Engineer: An exposed tryptophan sits on a helix in the binding site of our target, a bacterial integron-associated effector binding protein domain-containing protein.

The target sequence is: MEKEVYILASVRTNNFTDDALQDKIRAVWHTAREKNDGGMLYGIYHDYESDYRGDYTLSVATTSPISDDVIALPQATYTTYITSAPHIFDTWESIWQRESEGSINRAYTIDFERYLEDGRVEIFVAFK

The starting minibinder, 67 residues long, is: DDDKDEIEREIAAINRAFASFYAWMLYQLKSLKDDDGDDKKALLEEMKALLEKFTERRKELLKKYKQ

This is the structural model for those sequences.
Amino acid sequence: MEKEVYILASVRTNNFTDDALQDKIRAVWHTAREKNDGGMLYGIYHDYESDYRGDYTLSVATTSPISDDVIALPQATYTTYITSAPHIFDTWESIWQRESEGSINRAYTIDFERYLEDGRVEIFVAFK
Amino acid sequence: DDDKDEIEREIAAINRAFASFYAWMLYQLKSLKDDDGDDKKALLEEMKALLEKFTERRKELLKKYKQ
């Protein structure tokens, strides 16, 4: 796992109040795909205003050093989940269910996802 | 109440999963040039249908949440 990655595109949004959320997500991923030259892509959720209810930034980054926008992935305590496209929804719902129950205490600092060549997605959730 | 909290979590999960599904689809569409057979094409069509289903579910939930 890389300690730092190179941001290709970013977008600021909100889960509940941004009517353009899906358009923004499509655009940021398209922009990053066009810029990327074969590095592994990361989806990075950061600059949380508060928790999942507040504004946050989604950045798409690559392991290839092709941009001047470097982001460091913190040496934090992460809960790691390995999932795949059919199960991504269930995985995130489970994470929030565990938070709602008090089973995990999320930090809301930086969370990220790695997109593996075999179609798996690794999810890293920061907690305190 | 508990129902509102569940709606909030479902909306957040759909939004996060939408980003991941979209990224995954972009990669799989790029790699369809490989001779991966009918199973991969069937999986992609199933995932497109699932994405559309969650998009409609999200619209429904947002209407309830914003009432």

How do they meet?

Analyst: The binder's first helix runs across that tryptophan, Trp29, and the target's Phe16, Tyr45, Phe89, Trp92 and Trp96, while its second helix adds a few contacts. All structures and binding effects here are computed, not measured. Each variant builds on the best design so far, the template.

Engineer: Does the variant with Glu8Trp and Phe21Tyr bind more tightly than the template?

Analyst: No, it is predicted to bind less tightly. In the first helix, Trp8 lies against the target's Phe16, Tyr52 and Arg53 but gives up the glutamate's salt bridge to Arg53. Tyr21 keeps target Ala85 and loses Ile88. Either loss could matter.

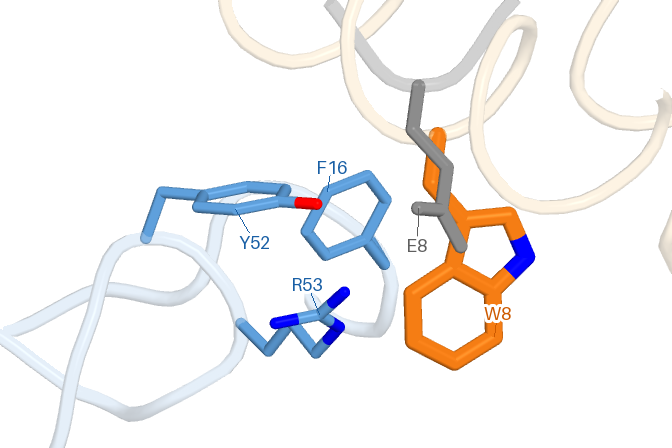
Glu8Trp beside target Phe16, Tyr52 and Arg53, with the old side chain gray, the new one orange and target residues blue. These views use one predicted model apiece and draw its polar contacts as dashes; the discussion ignores those that don't recur across predictions.

Engineer: Is Arg16Met worth synthesizing for tighter binding?

Analyst: No, it is expected to bind worse. Midway along the first helix, Arg16 rests against target Tyr45, Trp92 and Trp96, near the like charge of Arg106. Methionine keeps those rings, adds target Tyr56 and removes the repulsion, so the contacts don't explain the decline.

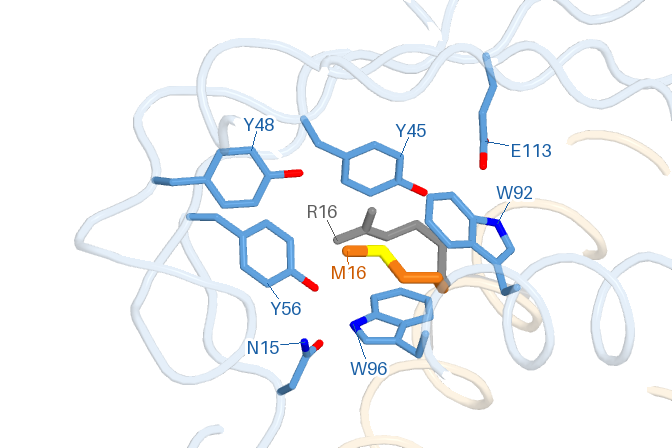
Arg16Met among target Tyr45, Tyr56, Trp92 and Trp96.

Engineer: Which way does affinity move with Glu8Leu and Ala23Met?

Analyst: Downward, in the prediction. Leu8 keeps target Phe16 but cannot pair with Arg53. Farther along the helix, Met23 retains alanine's contacts with target Trp29 and Tyr115 and reaches Leu41. The lost salt bridge or the added bulk could be responsible.

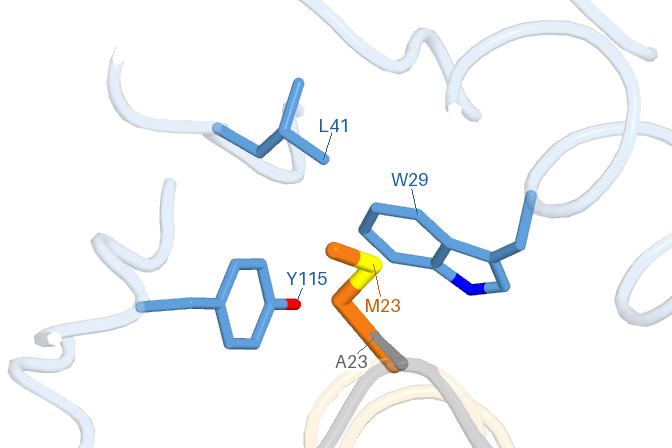
Ala23Met beside target Trp29, Leu41 and Tyr115.

Engineer: Which binds more tightly, the template or the variant with Ala12Val and Ala17Arg?

Analyst: Neither; their predicted binding looks equivalent. Val12 adds target Asn15 and Phe16 to alanine's Tyr52 and Trp96. Arg17 trades contact with target Ile88 for a salt bridge to Glu93, while binder Ile14 loses target Phe89. Gains and losses may cancel, and the template stays.

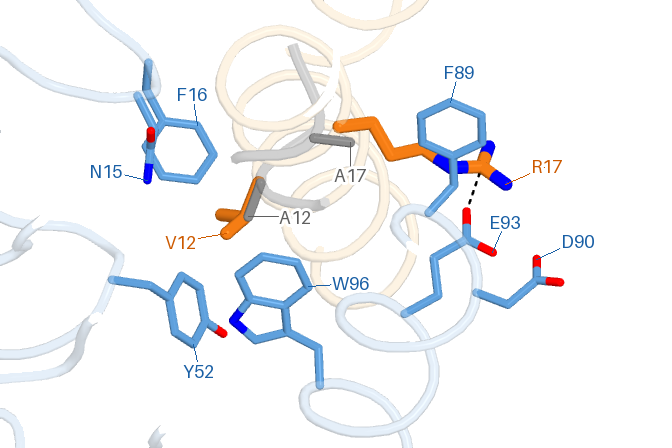
Ala12Val and Ala17Arg with target Phe16, Tyr52, Phe89, Glu93 and Trp96.

Engineer: How does the variant with Ala12Leu and Lys66Arg compare in affinity?

Analyst: It is predicted to outperform the template, so both edits carry forward. Leu12 spans target Asn15, Phe16, Tyr52 and Trp96, a largely aromatic patch suited to a hydrophobic side chain. In the second helix, Arg66 keeps lysine's salt bridge to target Asp19 and adds a hydrogen bond to the Phe16 backbone. Binder Arg58 and Leu62 also engage that target loop. A better grip on the loop may explain the gain, though neither edit is isolated.

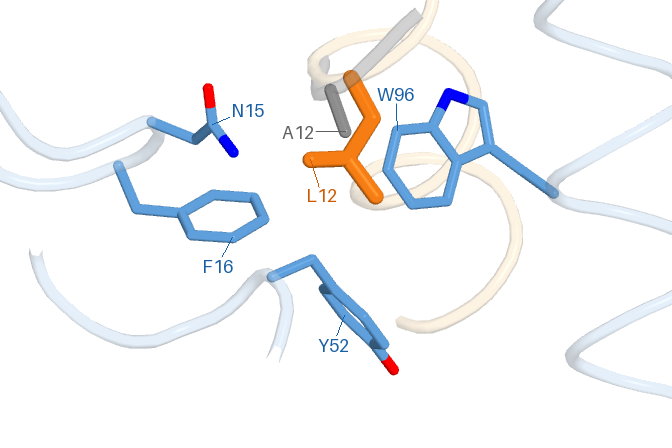
Ala12Leu among target Asn15, Phe16, Tyr52 and Trp96.

Engineer: Would Ala19Val make the binder hold the target any differently?

Analyst: Yes, more strongly as modelled, and it joins the template. Alanine, in the middle of the first helix, touches only target Ile25. Valine also reaches Tyr45, and its backbone hydrogen-bonds to Trp29. Nearby, binder Tyr22 gains target Gln22 and Ile25. The extra methyl groups probably fill spare hydrophobic space.

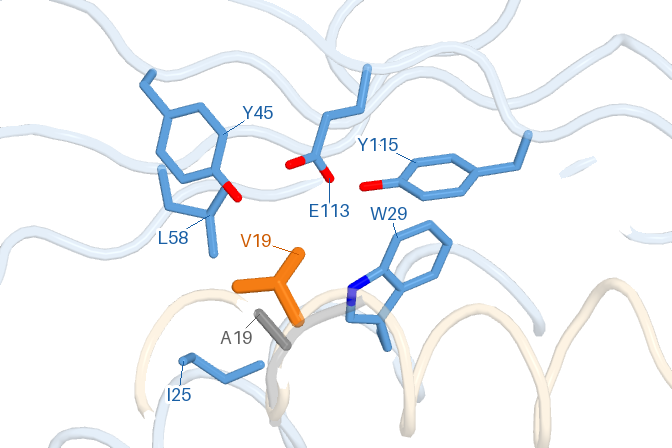
Ala19Val near target Ile25, Trp29 and Tyr45.

Engineer: Do Glu10Asp and Ile14Val together tighten binding?

Analyst: No, computed binding loosens. Both shortened side chains still touch target Phe89, but Asp10 sits near the negative charge of target Glu93. Binder Tyr27 also loses target Tyr115 and a hydrogen bond to the Leu41 backbone. Repulsion or thinner coverage of Phe89 may contribute.

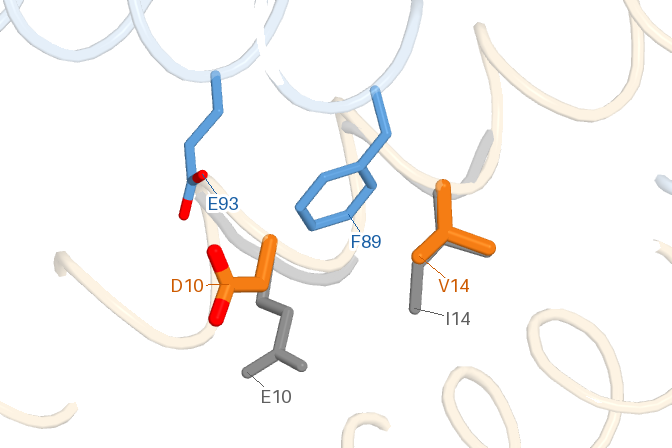
Glu10Asp and Ile14Val beside target Phe89 and Glu93.

Engineer: For tighter binding, should I make the variant with Arg16Met and Ser31Arg?

Analyst: No, the prediction is weaker binding. Met16 keeps its aromatic neighbours but drops the hydrogen bond that arginine makes to target Tyr56 in this template. At the first helix's end, Ser31 grazes target Glu117, whereas Arg31 finds no lasting partner despite its complementary charge.

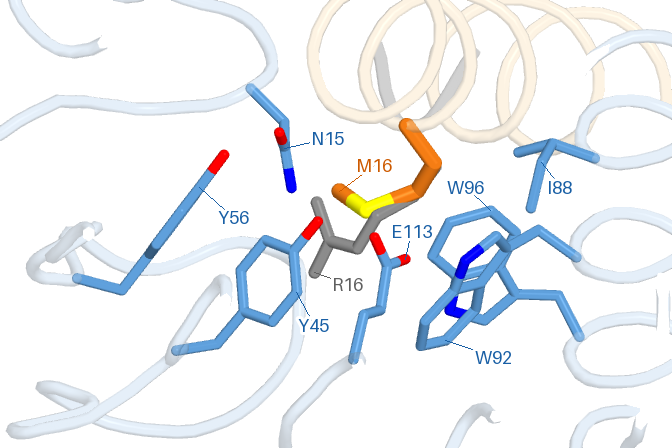
Arg16Met with target Tyr45, Tyr56, Trp92 and Trp96.

Engineer: Where does affinity go with Arg16Met and Leu51Val?

Analyst: Upward, by prediction, and both edits enter the template. Met16 lies against target Tyr45 and Trp92, losing Trp96 and the bond to Tyr56. Position 51, in the second helix, only brushes target Gln22 as either residue. These contacts don't explain the gain. Since the other Arg16Met variants fare worse, methionine's effect may depend on its context.

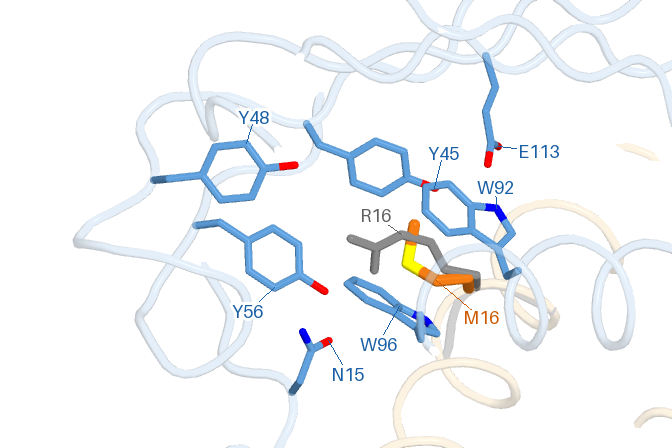
Arg16Met surrounded by target Tyr45, Tyr48, Tyr56, Trp92 and Trp96.

Engineer: Between Ser20Thr and the template, which binds more tightly?

Analyst: The template does, as modelled. Threonine keeps serine's contact with target Ile88 and adds Ala85. However, binder Phe21 loses Ala85, and binder Tyr27 exchanges target Tyr115 and its bond to Leu41 for Trp29 and Arg33. The added branch may disturb how the first helix sits.

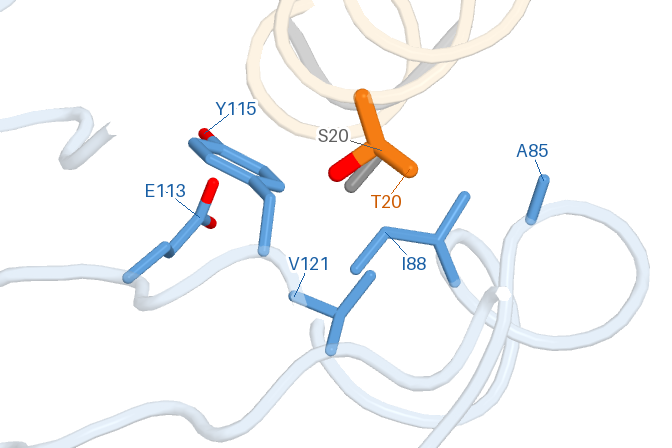
Ser20Thr near target Ala85, Ile88, Glu113 and Tyr115.

Engineer: How does Leu26Glu measure up against the template?

Analyst: Its predicted affinity falls short. Late in the first helix, Leu26 covers target Trp29 and His30. Glutamate keeps both, hydrogen-bonds to His30 and lies against Arg33, but binder Tyr27 loses target Leu41 and Tyr115. That neighbouring loss may outweigh the new bond.

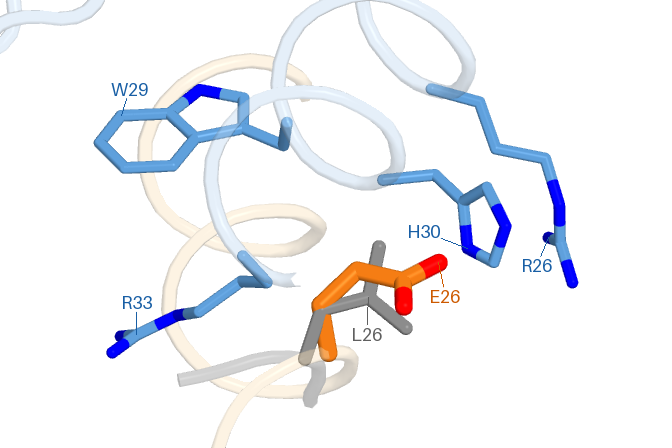
Leu26Glu beside target Trp29, His30 and Arg33.

Engineer: Would Leu26Glu with Leu50Met change binding?

Analyst: No, predicted binding is essentially the same, so neither is kept. Glu26 again bonds to target His30, and this time binder Tyr27 retains its partners, which fits the idea that they matter. Position 50, in the second helix, has no persistent target contact before or after, so any compensation is presumably indirect.

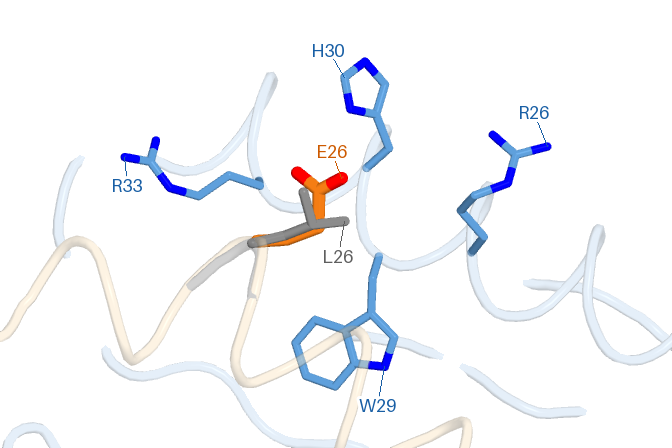
Leu26Glu with target Arg26, Trp29, His30 and Arg33.

Engineer: Is binding tighter with Phe21Leu and Phe54Leu?

Analyst: No, it is computed to be just as tight, and the template stands. Leu21 keeps target Ala85 but loses Ile88, and Leu54, in the second helix, no longer reaches target Phe89. New hydrogen bonds, from binder Ser20 to target Glu113 and binder Arg58 to the target's Asn15 backbone, may offset the missing rings.

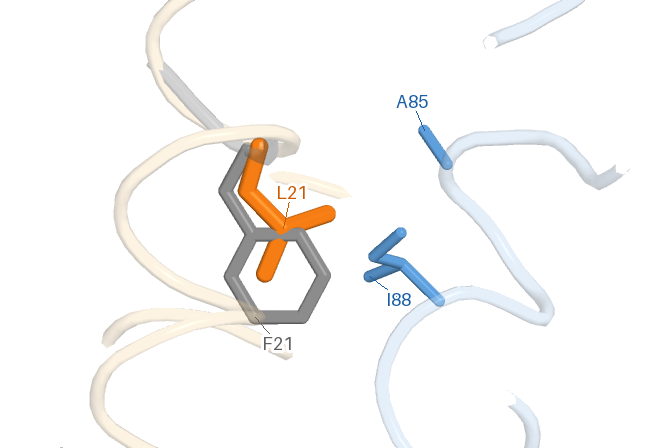
Phe21Leu beside target Ala85 and Ile88.

Engineer: Is Ala23Gly worth making for higher affinity?

Analyst: No, it is expected to bind worse. Alanine's methyl group nestles against target Trp29 and Tyr115, which glycine hardly reaches. Glycine also tends to destabilize helices, so both packing and rigidity may suffer.

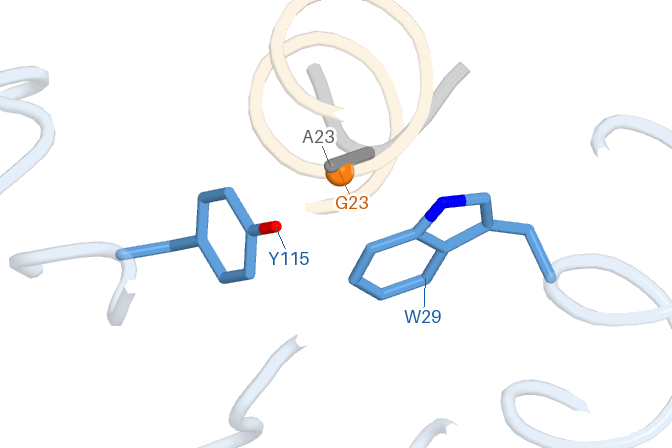
Ala23Gly beside target Trp29 and Tyr115.

Engineer: In which direction do Ser20Thr and Ala23Gly together move affinity?

Analyst: Downward, as predicted for each alone. Thr20 adds target Val121 and hydrogen bonds to Trp92 and Glu113, but Gly23 again leaves target Trp29 and Tyr115 almost untouched. The new polar contacts apparently cannot make up the difference.

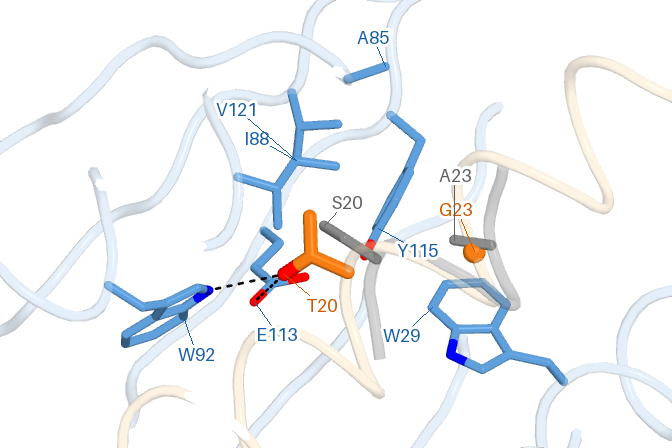
Ser20Thr and Ala23Gly with target Trp29, Trp92, Glu113, Tyr115 and Val121.

Engineer: Which holds the target more tightly, the variant with Leu26Glu and Gln28His or the template?

Analyst: The template, according to the prediction. Binder Gln28 touches target Tyr115 and Gly119 and hydrogen-bonds to the backbones of Leu116 and Arg120. Histidine's more rigid ring sustains none of this. Glu26 also loses target His30, and binder Tyr27 loses target Leu41, so the blame cannot go to histidine alone.

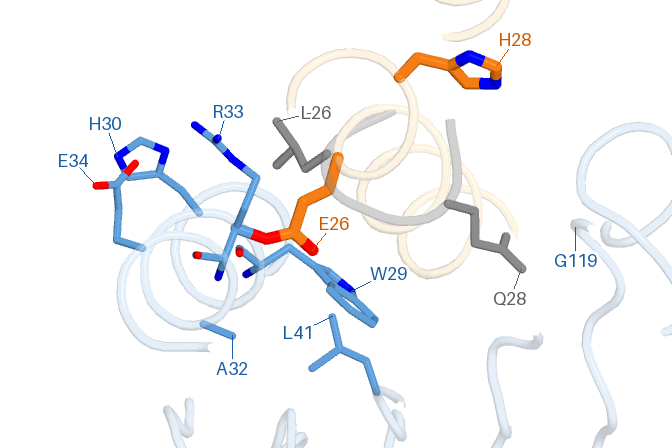
Leu26Glu and Gln28His with target Trp29, His30, Arg33, Leu41 and Gly119.

Engineer: How does affinity compare with Glu8Ile and Met16Arg?

Analyst: It closely matches the template in the prediction, and neither edit is kept. Ile8 keeps target Phe16 and swaps the Arg53 salt bridge for contact with Tyr52. Arg16 regains target Trp96 and bonds to Tyr48, but again approaches the positive Arg106. The effects may cancel, or both may be small.

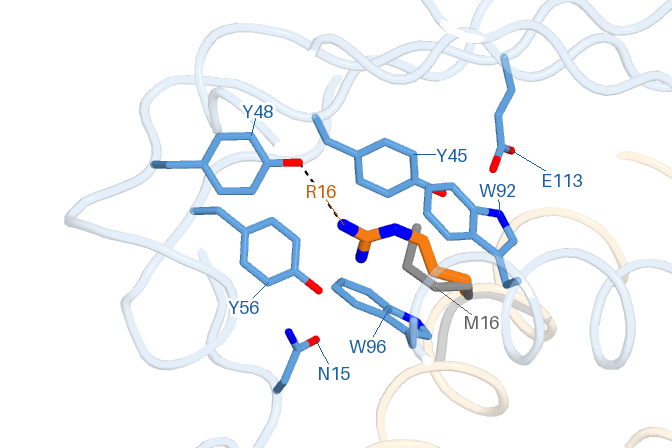
Met16Arg among target Tyr45, Tyr48, Trp92 and Trp96.

Engineer: Which design comes out best overall?

Analyst: The one carrying Ala12Leu, Arg16Met, Ala19Val, Leu51Val and Lys66Arg. It is predicted to bind far better than the start, with a confidently modelled interface.

Its sequence is: DDDKDEIEREILAINMAFVSFYAWMLYQLKSLKDDDGDDKKALLEEMKALVEKFTERRKELLKKYRQ

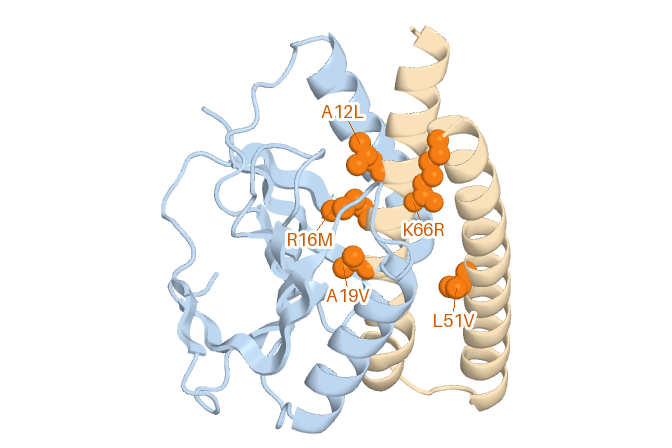
The final complex, with the target pale blue, the binder pale orange and side chains that differ from the start as orange spheres.

Engineer: What does this target want from a binder?

Analyst: The predictions favor a helix with hydrophobic side chains sized to fit the target's aromatic surface. The clearest cases are valine at binder position 19, against target Ile25 and Tyr45, and alanine at 23, against target Trp29 and Tyr115. They also favor Leu12 and Arg66 together around target Phe16, Glu10 and Ile14 over target Phe89, and serine over threonine at 20.

At the edges, the favored design keeps binder Glu8 paired with target Arg53, Leu26 on target Trp29, and Tyr27 and Gln28 bonded to the backbone of the target's strands. Position 16 offers a long side chain to target Tyr45 and Trp92, with methionine coming out ahead only alongside Val51. The binder's rings at 21 and 54 appear replaceable by leucine.

The predictions argue against glycine at 23 and, less clearly because those edits come paired, against bulk at 23, shorter side chains at 10 and 14, and histidine at 28. Neither glutamate at 26 nor a hydrophobic residue at 8 appears in an improved variant. Added contacts often come with weaker predicted binding, so weigh each against what the rest of the helix loses.